# Substitutions in a minibinder against an archaeal thiamine diphosphokinase

The target is thiamine diphosphokinase from Archaea.

Target sequence: MRAFVWCNGDLPSEEIIFNLGEISPLFAVDGGADKARTLGFDVIEIFGDLDSVDIEKYTTKKTLLESQKISDLTKTIGELSERGFTEFDILGAEGGDTGHMLGVWGSLAEISVDLTIRLYHENSTTHRITSASGNFEINMEKDRIFSVFALSKCQNVCVKGAKWEIKNEEFDLSTKGLHNKSLGDPITISGNGILALIIEN

Starting binder: FREEVLEFIAESEAFIDEMQAVIDRKSTKKELREAIAATEAHMGRTRGVIAEVEEKTGEIELIEMLYGVMQELNKRLMKLFKLAQ

Here is the predicted structure of the unmutated complex.
Amino acid sequence: MRAFVWCNGDLPSEEIIFNLGEISPLFAVDGGADKARTLGFDVIEIFGDLDSVDIEKYTTKKTLLESQKISDLTKTIGELSERGFTEFDILGAEGGDTGHMLGVWGSLAEISVDLTIRLYHENSTTHRITSASGNFEINMEKDRIFSVFALSKCQNVCVKGAKWEIKNEEFDLSTKGLHNKSLGDPITISGNGILALIIEN
Amino acid sequence: FREEVLEFIAESEAFIDEMQAVIDRKSTKKELREAIAATEAHMGRTRGVIAEVEEKTGEIELIEMLYGVMQELNKRLMKLFKLAQ
């Protein structure tokens, strides 16, 4: 089951929203509900500590997530995973202050490797790649800029079919894999750990 | 004031039906682009009405109805974009 999650960050471009097709079922984290509503999207449930949501505006189901140990995004995905969702398209996770932006990447590192996660930003799309993904294959336009970034210590990282190939390397938090380029051929990415594939639009 | 908001909602429902008719028939690209512009304009008007209700009364039931209008307008806007490609 596939879920859409709208966070309280910067709005994605209209082109990105259009290319997602039908955005349903749609859940929101905190003030993401306000942002989705303003664009006319139907949010069926709101998650988080609910501090940034004007509760009086909503008859929508609300689920309070009380833990302070992990981000509201991580808690929301955890709850939805328990309901049987395994694939997550996340909007509005970019922007805000620096700490919140880093927190999104922390969430990607904390979430179960069995879950498929994509982020849709104003000018980029991110695919979370884990050991459960196997060999991740994707096609991009020739000359499309992309980056492969380690969110955990990763072993046996391979990037094939791109301008700068990576052949069985160890990745950690570093600048390795940044600003690669598509040749227009299928690209294969693999590794033991959690990687973020960031595709510039 | 409440009556004015309800009239706007009725007007919006009629507009939505008109846009659905544009979607359902063999509309030209020009007609589709005009419908897109009209739908975007109506969504702007609806946001203005929502803001006015929030300022004057804050009546949650009217606000929910107006967001329902926004949802129906956005649904047609997405279909119009797809057809106009």

All structures and effects on binding described here are computed predictions, not measurements.

## Candidate 1: Met70Leu

Met70, in the binder's third helix, only grazes target Thr38 and Gly40. Does Met70Leu improve complementarity at the interface?

Prediction: Yes, predicted binding improves. Leu70 rests against both residues, which suggests that its compact, branched side chain fits this spot better than flexible methionine. This candidate becomes the incumbent, the best design so far and the basis for further substitutions.

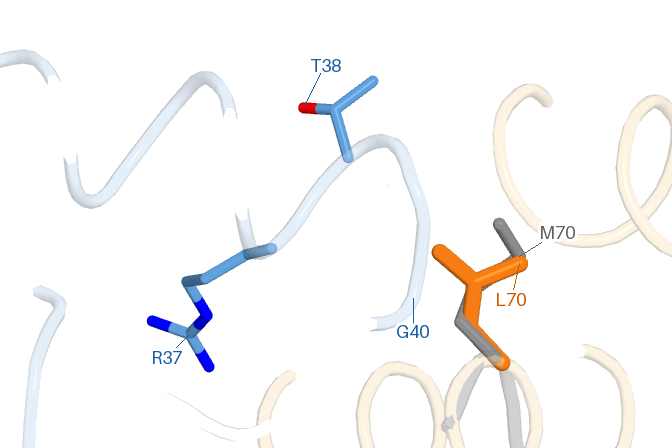
Met70Leu beside target Arg37, Thr38 and Gly40, with the old side chain gray, the new one orange and the target's residues blue. Each close-up shows one of several predicted models, with close polar atoms joined by dashes; the text counts only contacts that most of the models share.

## Candidate 2: Tyr67Glu/Gln71Ile

In the same helix, Tyr67 lies against target Arg37, and Gln71 against target Asp42. Is Tyr67Glu/Gln71Ile bad news for binding?

Prediction: Yes, modelled binding suffers badly, and the incumbent stays. No reliable bound arrangement emerges. Losing the aromatic ring beside target Arg37 is a plausible cause, but the two substitutions cannot be separated here.

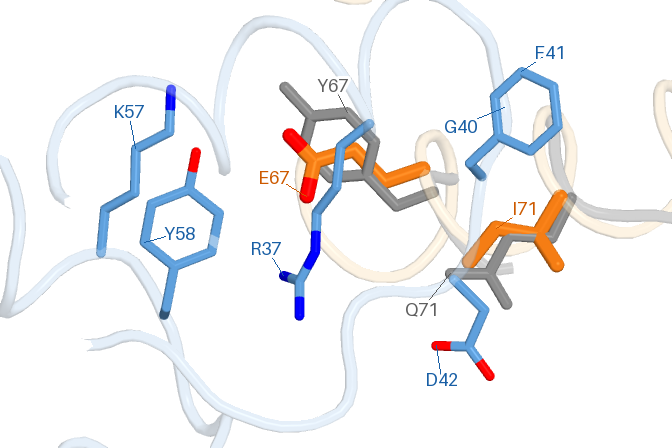
Tyr67Glu/Gln71Ile with target Arg37, Gly40, Phe41, Asp42, Lys57 and Tyr58.

## Candidate 3: Leu70Asn

Binder Leu70 sits against target Thr38 and Gly40. Statement: Leu70Asn would impair recognition of the target. True?

Prediction: Not true; predicted recognition stays about steady, and the incumbent is kept. Asn70 forms a hydrogen bond to the backbone of target Thr38, while binder Arg47 trades its own bond there for a salt bridge with target Glu14. Binder Met43 meets target Leu39, binder Glu54 pairs with target Lys57, and binder Glu64 leaves target Thr59. These gains and losses may roughly cancel.

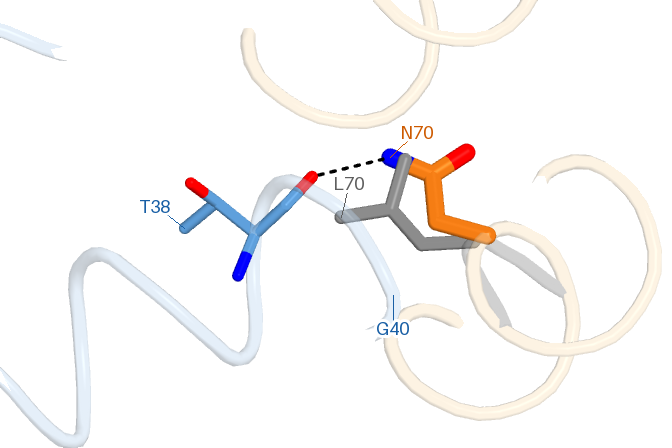
Leu70Asn near target Thr38 and Gly40, with the old binder superimposed on the new pose.

## Candidate 4: Glu54Tyr/Phe81Val

Glu54, in the binder's second helix, just brushes target Lys57, while Phe81, in the third, leans on target Phe18. True or false: Glu54Tyr/Phe81Val makes a weaker binder.

Prediction: False; computed binding hardly shifts, and neither substitution is kept. Tyr54 lies along target Lys57, and Val81 still reaches target Phe18. That ring gains contact with binder Met78 but loses binder Lys82 and Gln85. The new packing may offset the smaller side chain at position 81.

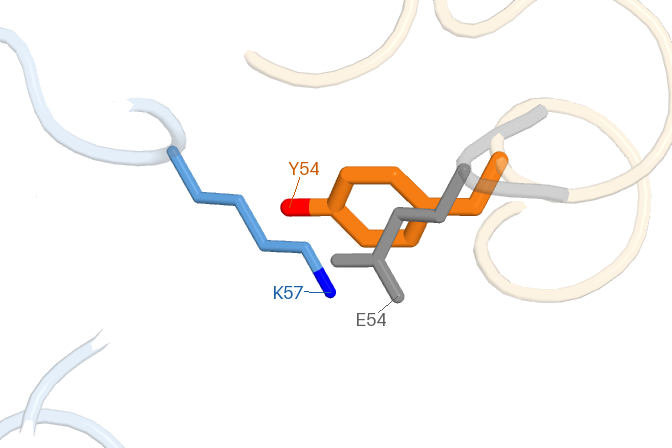
Glu54Tyr beside target Lys57.

## Candidate 5: Leu70Glu

The incumbent's Leu70 covers target Thr38 and Gly40. Is Leu70Glu likely to improve, impair or maintain binding?

Prediction: It is expected to impair binding severely, so Leu70 stays. The binder can no longer be placed with confidence. Since neutral, polar asparagine is tolerated, the likely problem is charge: a carboxylate is costly to strip of water and cannot donate a hydrogen bond to a backbone carbonyl.

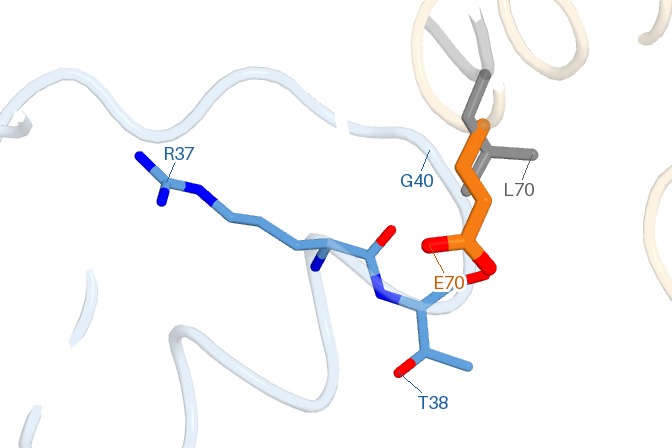
Leu70Glu with target Arg37, Thr38 and Gly40.

## Candidate 6: Glu54Asp/Gln71Val

Binder Glu54 makes only glancing contact with target Lys57, and binder Gln71 rests on target Asp42. Does Glu54Asp/Gln71Val improve complementarity?

Prediction: Yes, modelled binding improves, and both substitutions join the incumbent. Asp54 forms a salt bridge with target Lys57, Val71 keeps the contact with target Asp42, and binder Asn74 gains a hydrogen bond to the backbone of target Gly40. Shorter side chains may let the helices seat better, though neither substitution can be credited alone.

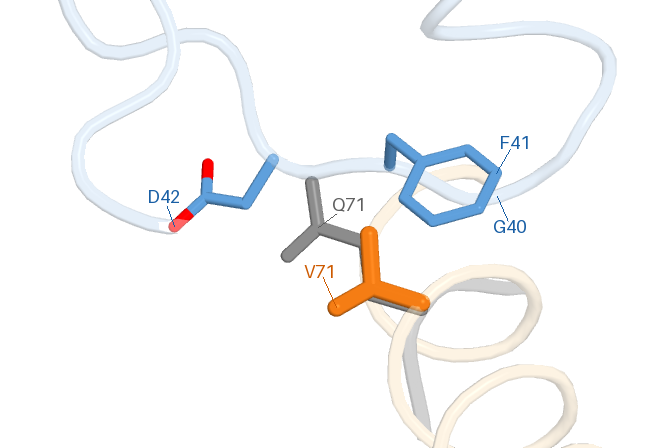
Gln71Val with target Gly40, Phe41 and Asp42.

## Candidate 7: Asn74Arg

Asn74, in the binder's third helix, nestles against target Gly40 and hydrogen-bonds to its backbone. Does Asn74Arg spell trouble for binding?

Prediction: Yes, predicted binding suffers greatly, and Asn74 is retained. No dependable pose is found. Glycine leaves the backbone open to a close approach, which probably suits a short amide much better than a long, charged arginine.

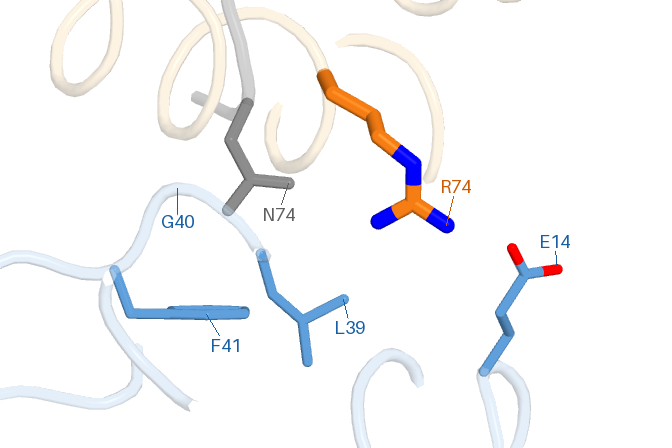
Asn74Arg overlaid on the earlier design's pose, with target Glu14, Leu39, Gly40 and Phe41.

## Candidate 8: Arg47Met

Arg47, in the binder's second helix, hydrogen-bonds to the backbone of target Thr38. Statement: Arg47Met would impair recognition. True?

Prediction: True, computed recognition is sharply impaired, and the incumbent stands. The binder's placement becomes uncertain. Methionine is also long but has neither a positive charge nor a side-chain hydrogen-bond donor, so arginine's polar tip appears to be what matters.

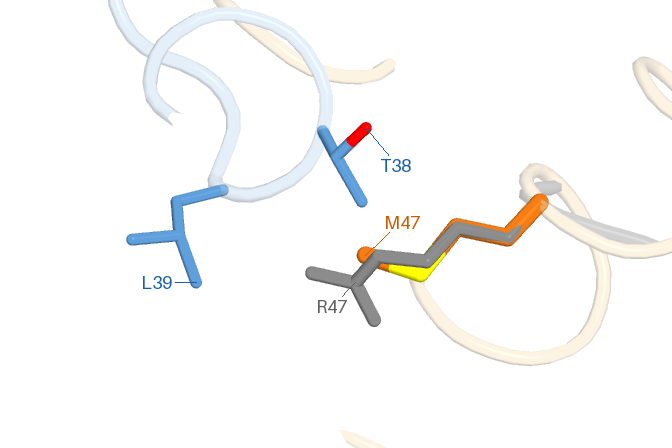
Arg47Met overlaid on the earlier design's pose, with target Thr38 and Leu39.

## Candidate 9: Asp54Trp

Binder Asp54 holds a salt bridge with target Lys57. True or false: Asp54Trp makes a weaker binder.

Prediction: True, it is predicted to become much weaker, so Asp54 stays. Trp54 lies against target Lys57, but the binder shifts, and target Gly40 loses both its contact with binder Leu70 and its hydrogen bond with binder Asn74. The bulky indole may do its damage mainly by displacing these other contacts.

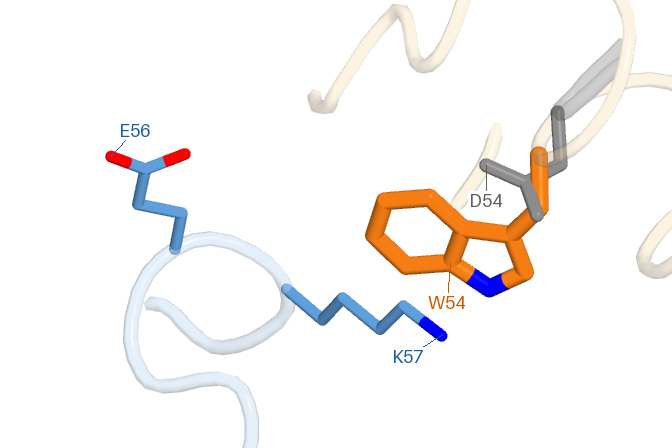
Asp54Trp with target Glu56 and Lys57.

## Candidate 10: Asp54Met/Gln85Tyr

Binder Asp54 pairs with target Lys57, while Gln85, at the binder's C-terminus, touches target Phe18. Would Asp54Met/Gln85Tyr improve, impair or maintain binding?

Prediction: It is expected to impair binding, and the incumbent remains. The binder docks differently, with Met54 against target Arg83 and Tyr85 lacking a lasting partner. Neither new side chain takes over the old one's role, but which drives the rearrangement is unclear.

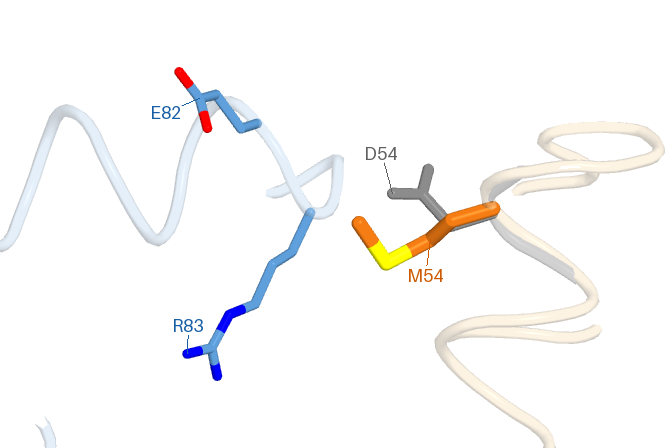
Asp54Met near target Glu82 and Arg83, with the old binder superimposed on the new pose.

## Candidate 11: Ile60Asp/Leu70Met

In the binder's third helix, Ile60 rests on target Lys57, and Leu70 on target Thr38 and Gly40. Does Ile60Asp/Leu70Met improve the fit to the target?

Prediction: No, modelled binding worsens greatly, and the pair is dropped. Asp60 only skims target Glu56 and Lys57, Met70 touches target Gly40 but not Thr38, and binder Asn74 loses its backbone hydrogen bond. Undoing the earlier gain at position 70 probably contributes, as may the loss of nonpolar packing at position 60.

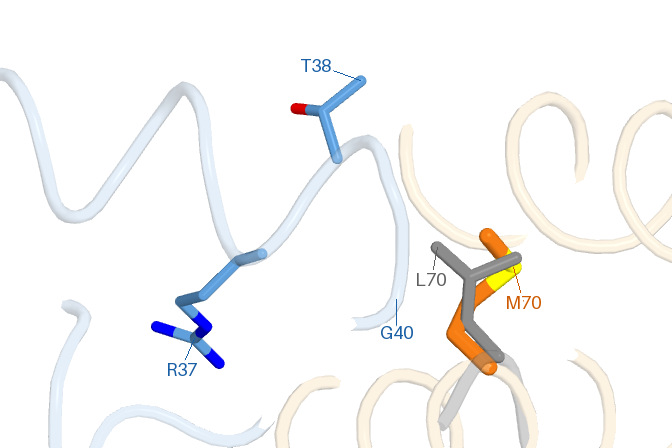
Leu70Met with target Arg37, Thr38 and Gly40.

## Candidate 12: Asp54Tyr/Gln85Phe

The incumbent's Asp54 forms an ion pair with target Lys57, and its Gln85 meets target Phe18. Is Asp54Tyr/Gln85Phe bad news for binding?

Prediction: Yes, computed binding suffers, and the incumbent is unchanged. Tyr54 lies along target Lys57 and hydrogen-bonds to its backbone, while Phe85 finds no stable contact. The cost could come from the lost salt bridge, the lost terminal contact or both.

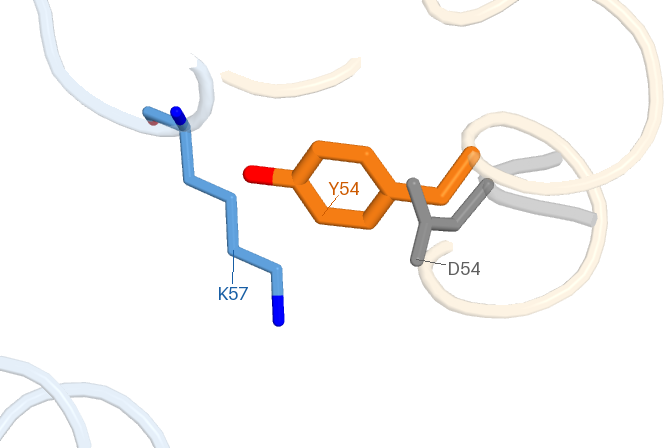
Asp54Tyr beside target Lys57.

## Candidate 13: Glu40Arg

Glu40, in the binder's second helix, has no consistent partner in the incumbent, though in the starting design it lies near target Glu14. Statement: Glu40Arg would impair recognition. True?

Prediction: Not true; predicted recognition improves greatly, and this candidate becomes the incumbent. Arg40 forms a salt bridge with target Glu14, so the charge reversal likely turns repulsion into attraction. Target Phe18 now meets binder Leu77 and Met78 instead of Lys82 and Gln85, and Met78 also reaches target Phe41. This hydrophobic packing may add to the gain.

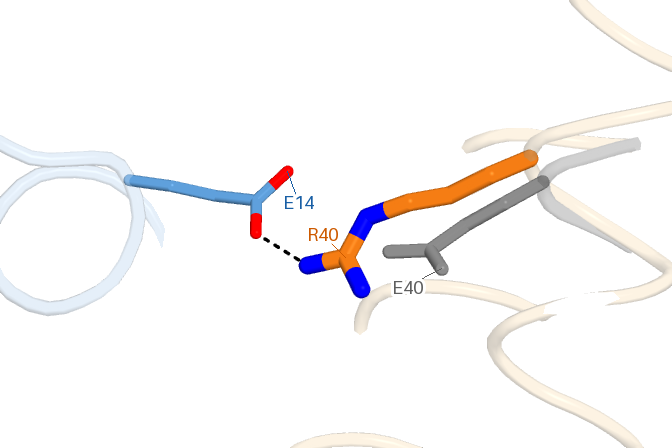
Glu40Arg beside target Glu14.

## Candidate 14: Asp54Tyr

In the new incumbent, binder Asp54 both lies against target Lys57 and forms a salt bridge with it. True or false: Asp54Tyr alone makes a weaker binder.

Prediction: False; modelled binding scarcely moves, and the incumbent keeps Asp54. Tyr54 stays against target Lys57, while binder Asn74 loses touch with target Phe41. The salt bridge seems replaceable by packing here. That casts suspicion on Gln85Phe in candidate 12, although the arrival of Arg40 makes the comparison inexact.

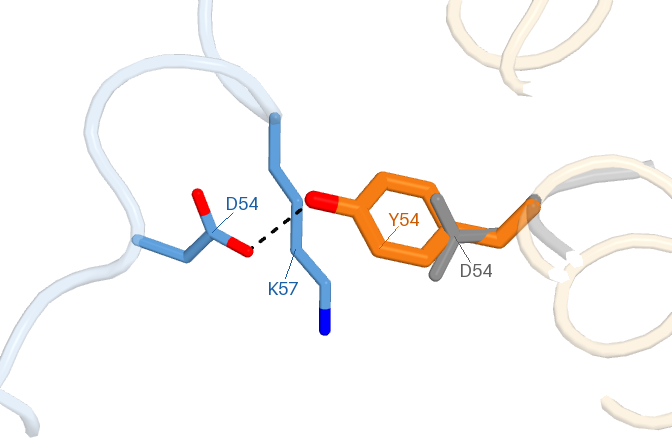
The binder's Asp54Tyr with the target's own Asp54 and Lys57.

## Candidate 15: Asn74Thr/Phe81Val

Binder Asn74 touches target Gly40 and Phe41 and hydrogen-bonds to the Gly40 backbone, while binder Phe81 covers target Glu15 and Phe18. Is Asn74Thr/Phe81Val likely to improve, impair or maintain binding?

Prediction: It is expected to impair binding heavily, and neither substitution is kept. No trustworthy pose results. Threonine may be too short to preserve the backbone bond. Phe81Val is tolerated in candidate 4, but in different company, so it may still share the blame.

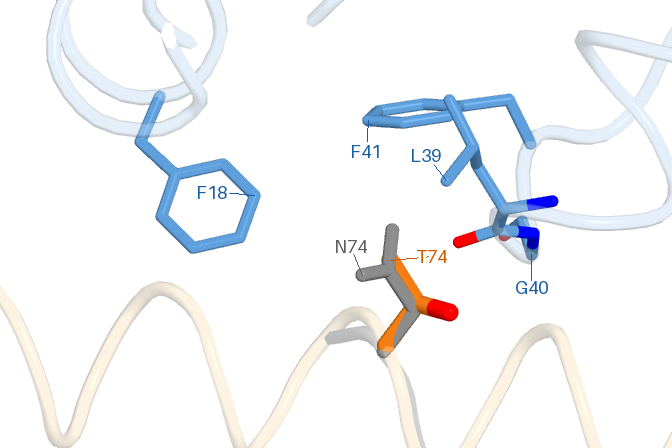
Asn74Thr overlaid on the earlier design's pose, with target Phe18, Leu39, Gly40 and Phe41.

## Candidate 16: Glu64Asp/Tyr67Ile

In the binder's third helix, Glu64 forms a salt bridge with target Arg37 and touches target Thr59, while Tyr67 lies against the same arginine. Does Glu64Asp/Tyr67Ile improve complementarity?

Prediction: No, predicted binding becomes far worse, and the incumbent holds. Asp64 loses the salt bridge and only grazes target Thr59, while Ile67 still contacts target Arg37. Aspartate probably lacks the reach, and isoleucine offers arginine no aromatic face, but their separate effects are unknown.

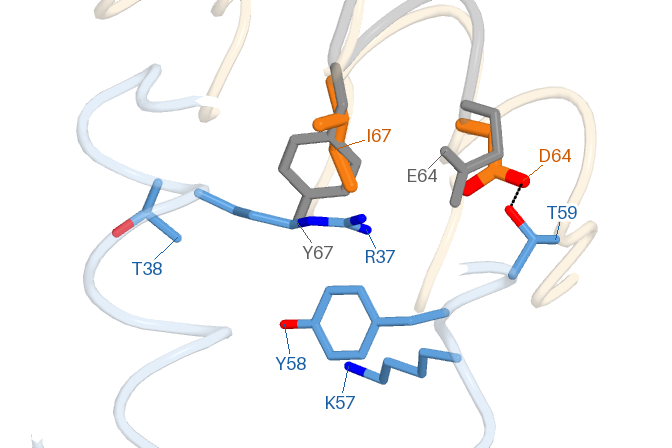
Glu64Asp/Tyr67Ile with target Arg37, Thr38, Lys57, Tyr58 and Thr59.

## The final design: Glu40Arg/Glu54Asp/Met70Leu/Gln71Val

Candidate 13 is the best design overall. It is predicted to bind far better than the starting binder, and its interface is modelled with confidence.

Final binder: FREEVLEFIAESEAFIDEMQAVIDRKSTKKELREAIAATRAHMGRTRGVIAEVDEKTGEIELIEMLYGVLVELNKRLMKLFKLAQ

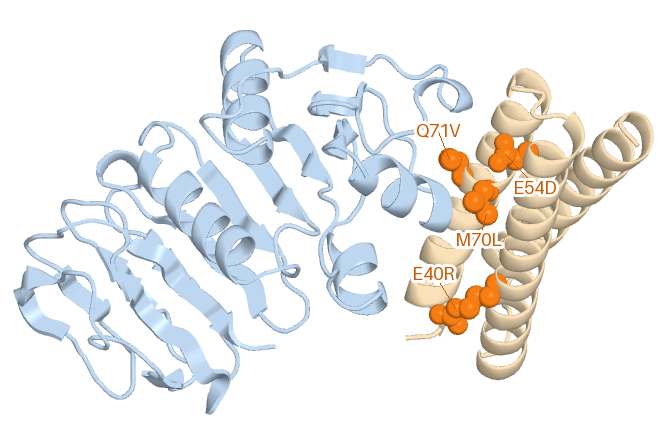
The whole final complex, with the target pale blue, the binder pale orange and side chains that differ from the start as orange spheres.

## What this target wants from a binder

The predictions favor a close fit along target Thr38 to Asp42. Binder Arg47 and Asn74 hydrogen-bond to the backbone there, and every candidate replacing either fares far worse. Binder position 70 favors a compact, uncharged side chain, either leucine or asparagine. Val71 sits against target Asp42, though its benefit appears only together with Asp54.

Around this center, the predictions favor complementary charges, most clearly binder Arg40 opposite target Glu14. Binder Glu64 and Tyr67 together engage target Arg37. Binder position 54, facing target Lys57, is more permissive and accepts aspartate or tyrosine. Hydrophobic Leu77, Met78 and Phe81 on the binder cover target Phe18, with Met78 extending to target Phe41.

In the binder, the predictions argue against negative charge at position 40 or 70, methionine at 47, tryptophan at 54 and arginine at 74. On the weaker evidence of paired substitutions, they also disfavor aspartate at 60 or 64, loss of the ring at 67, threonine at 74 and aromatic side chains at 85.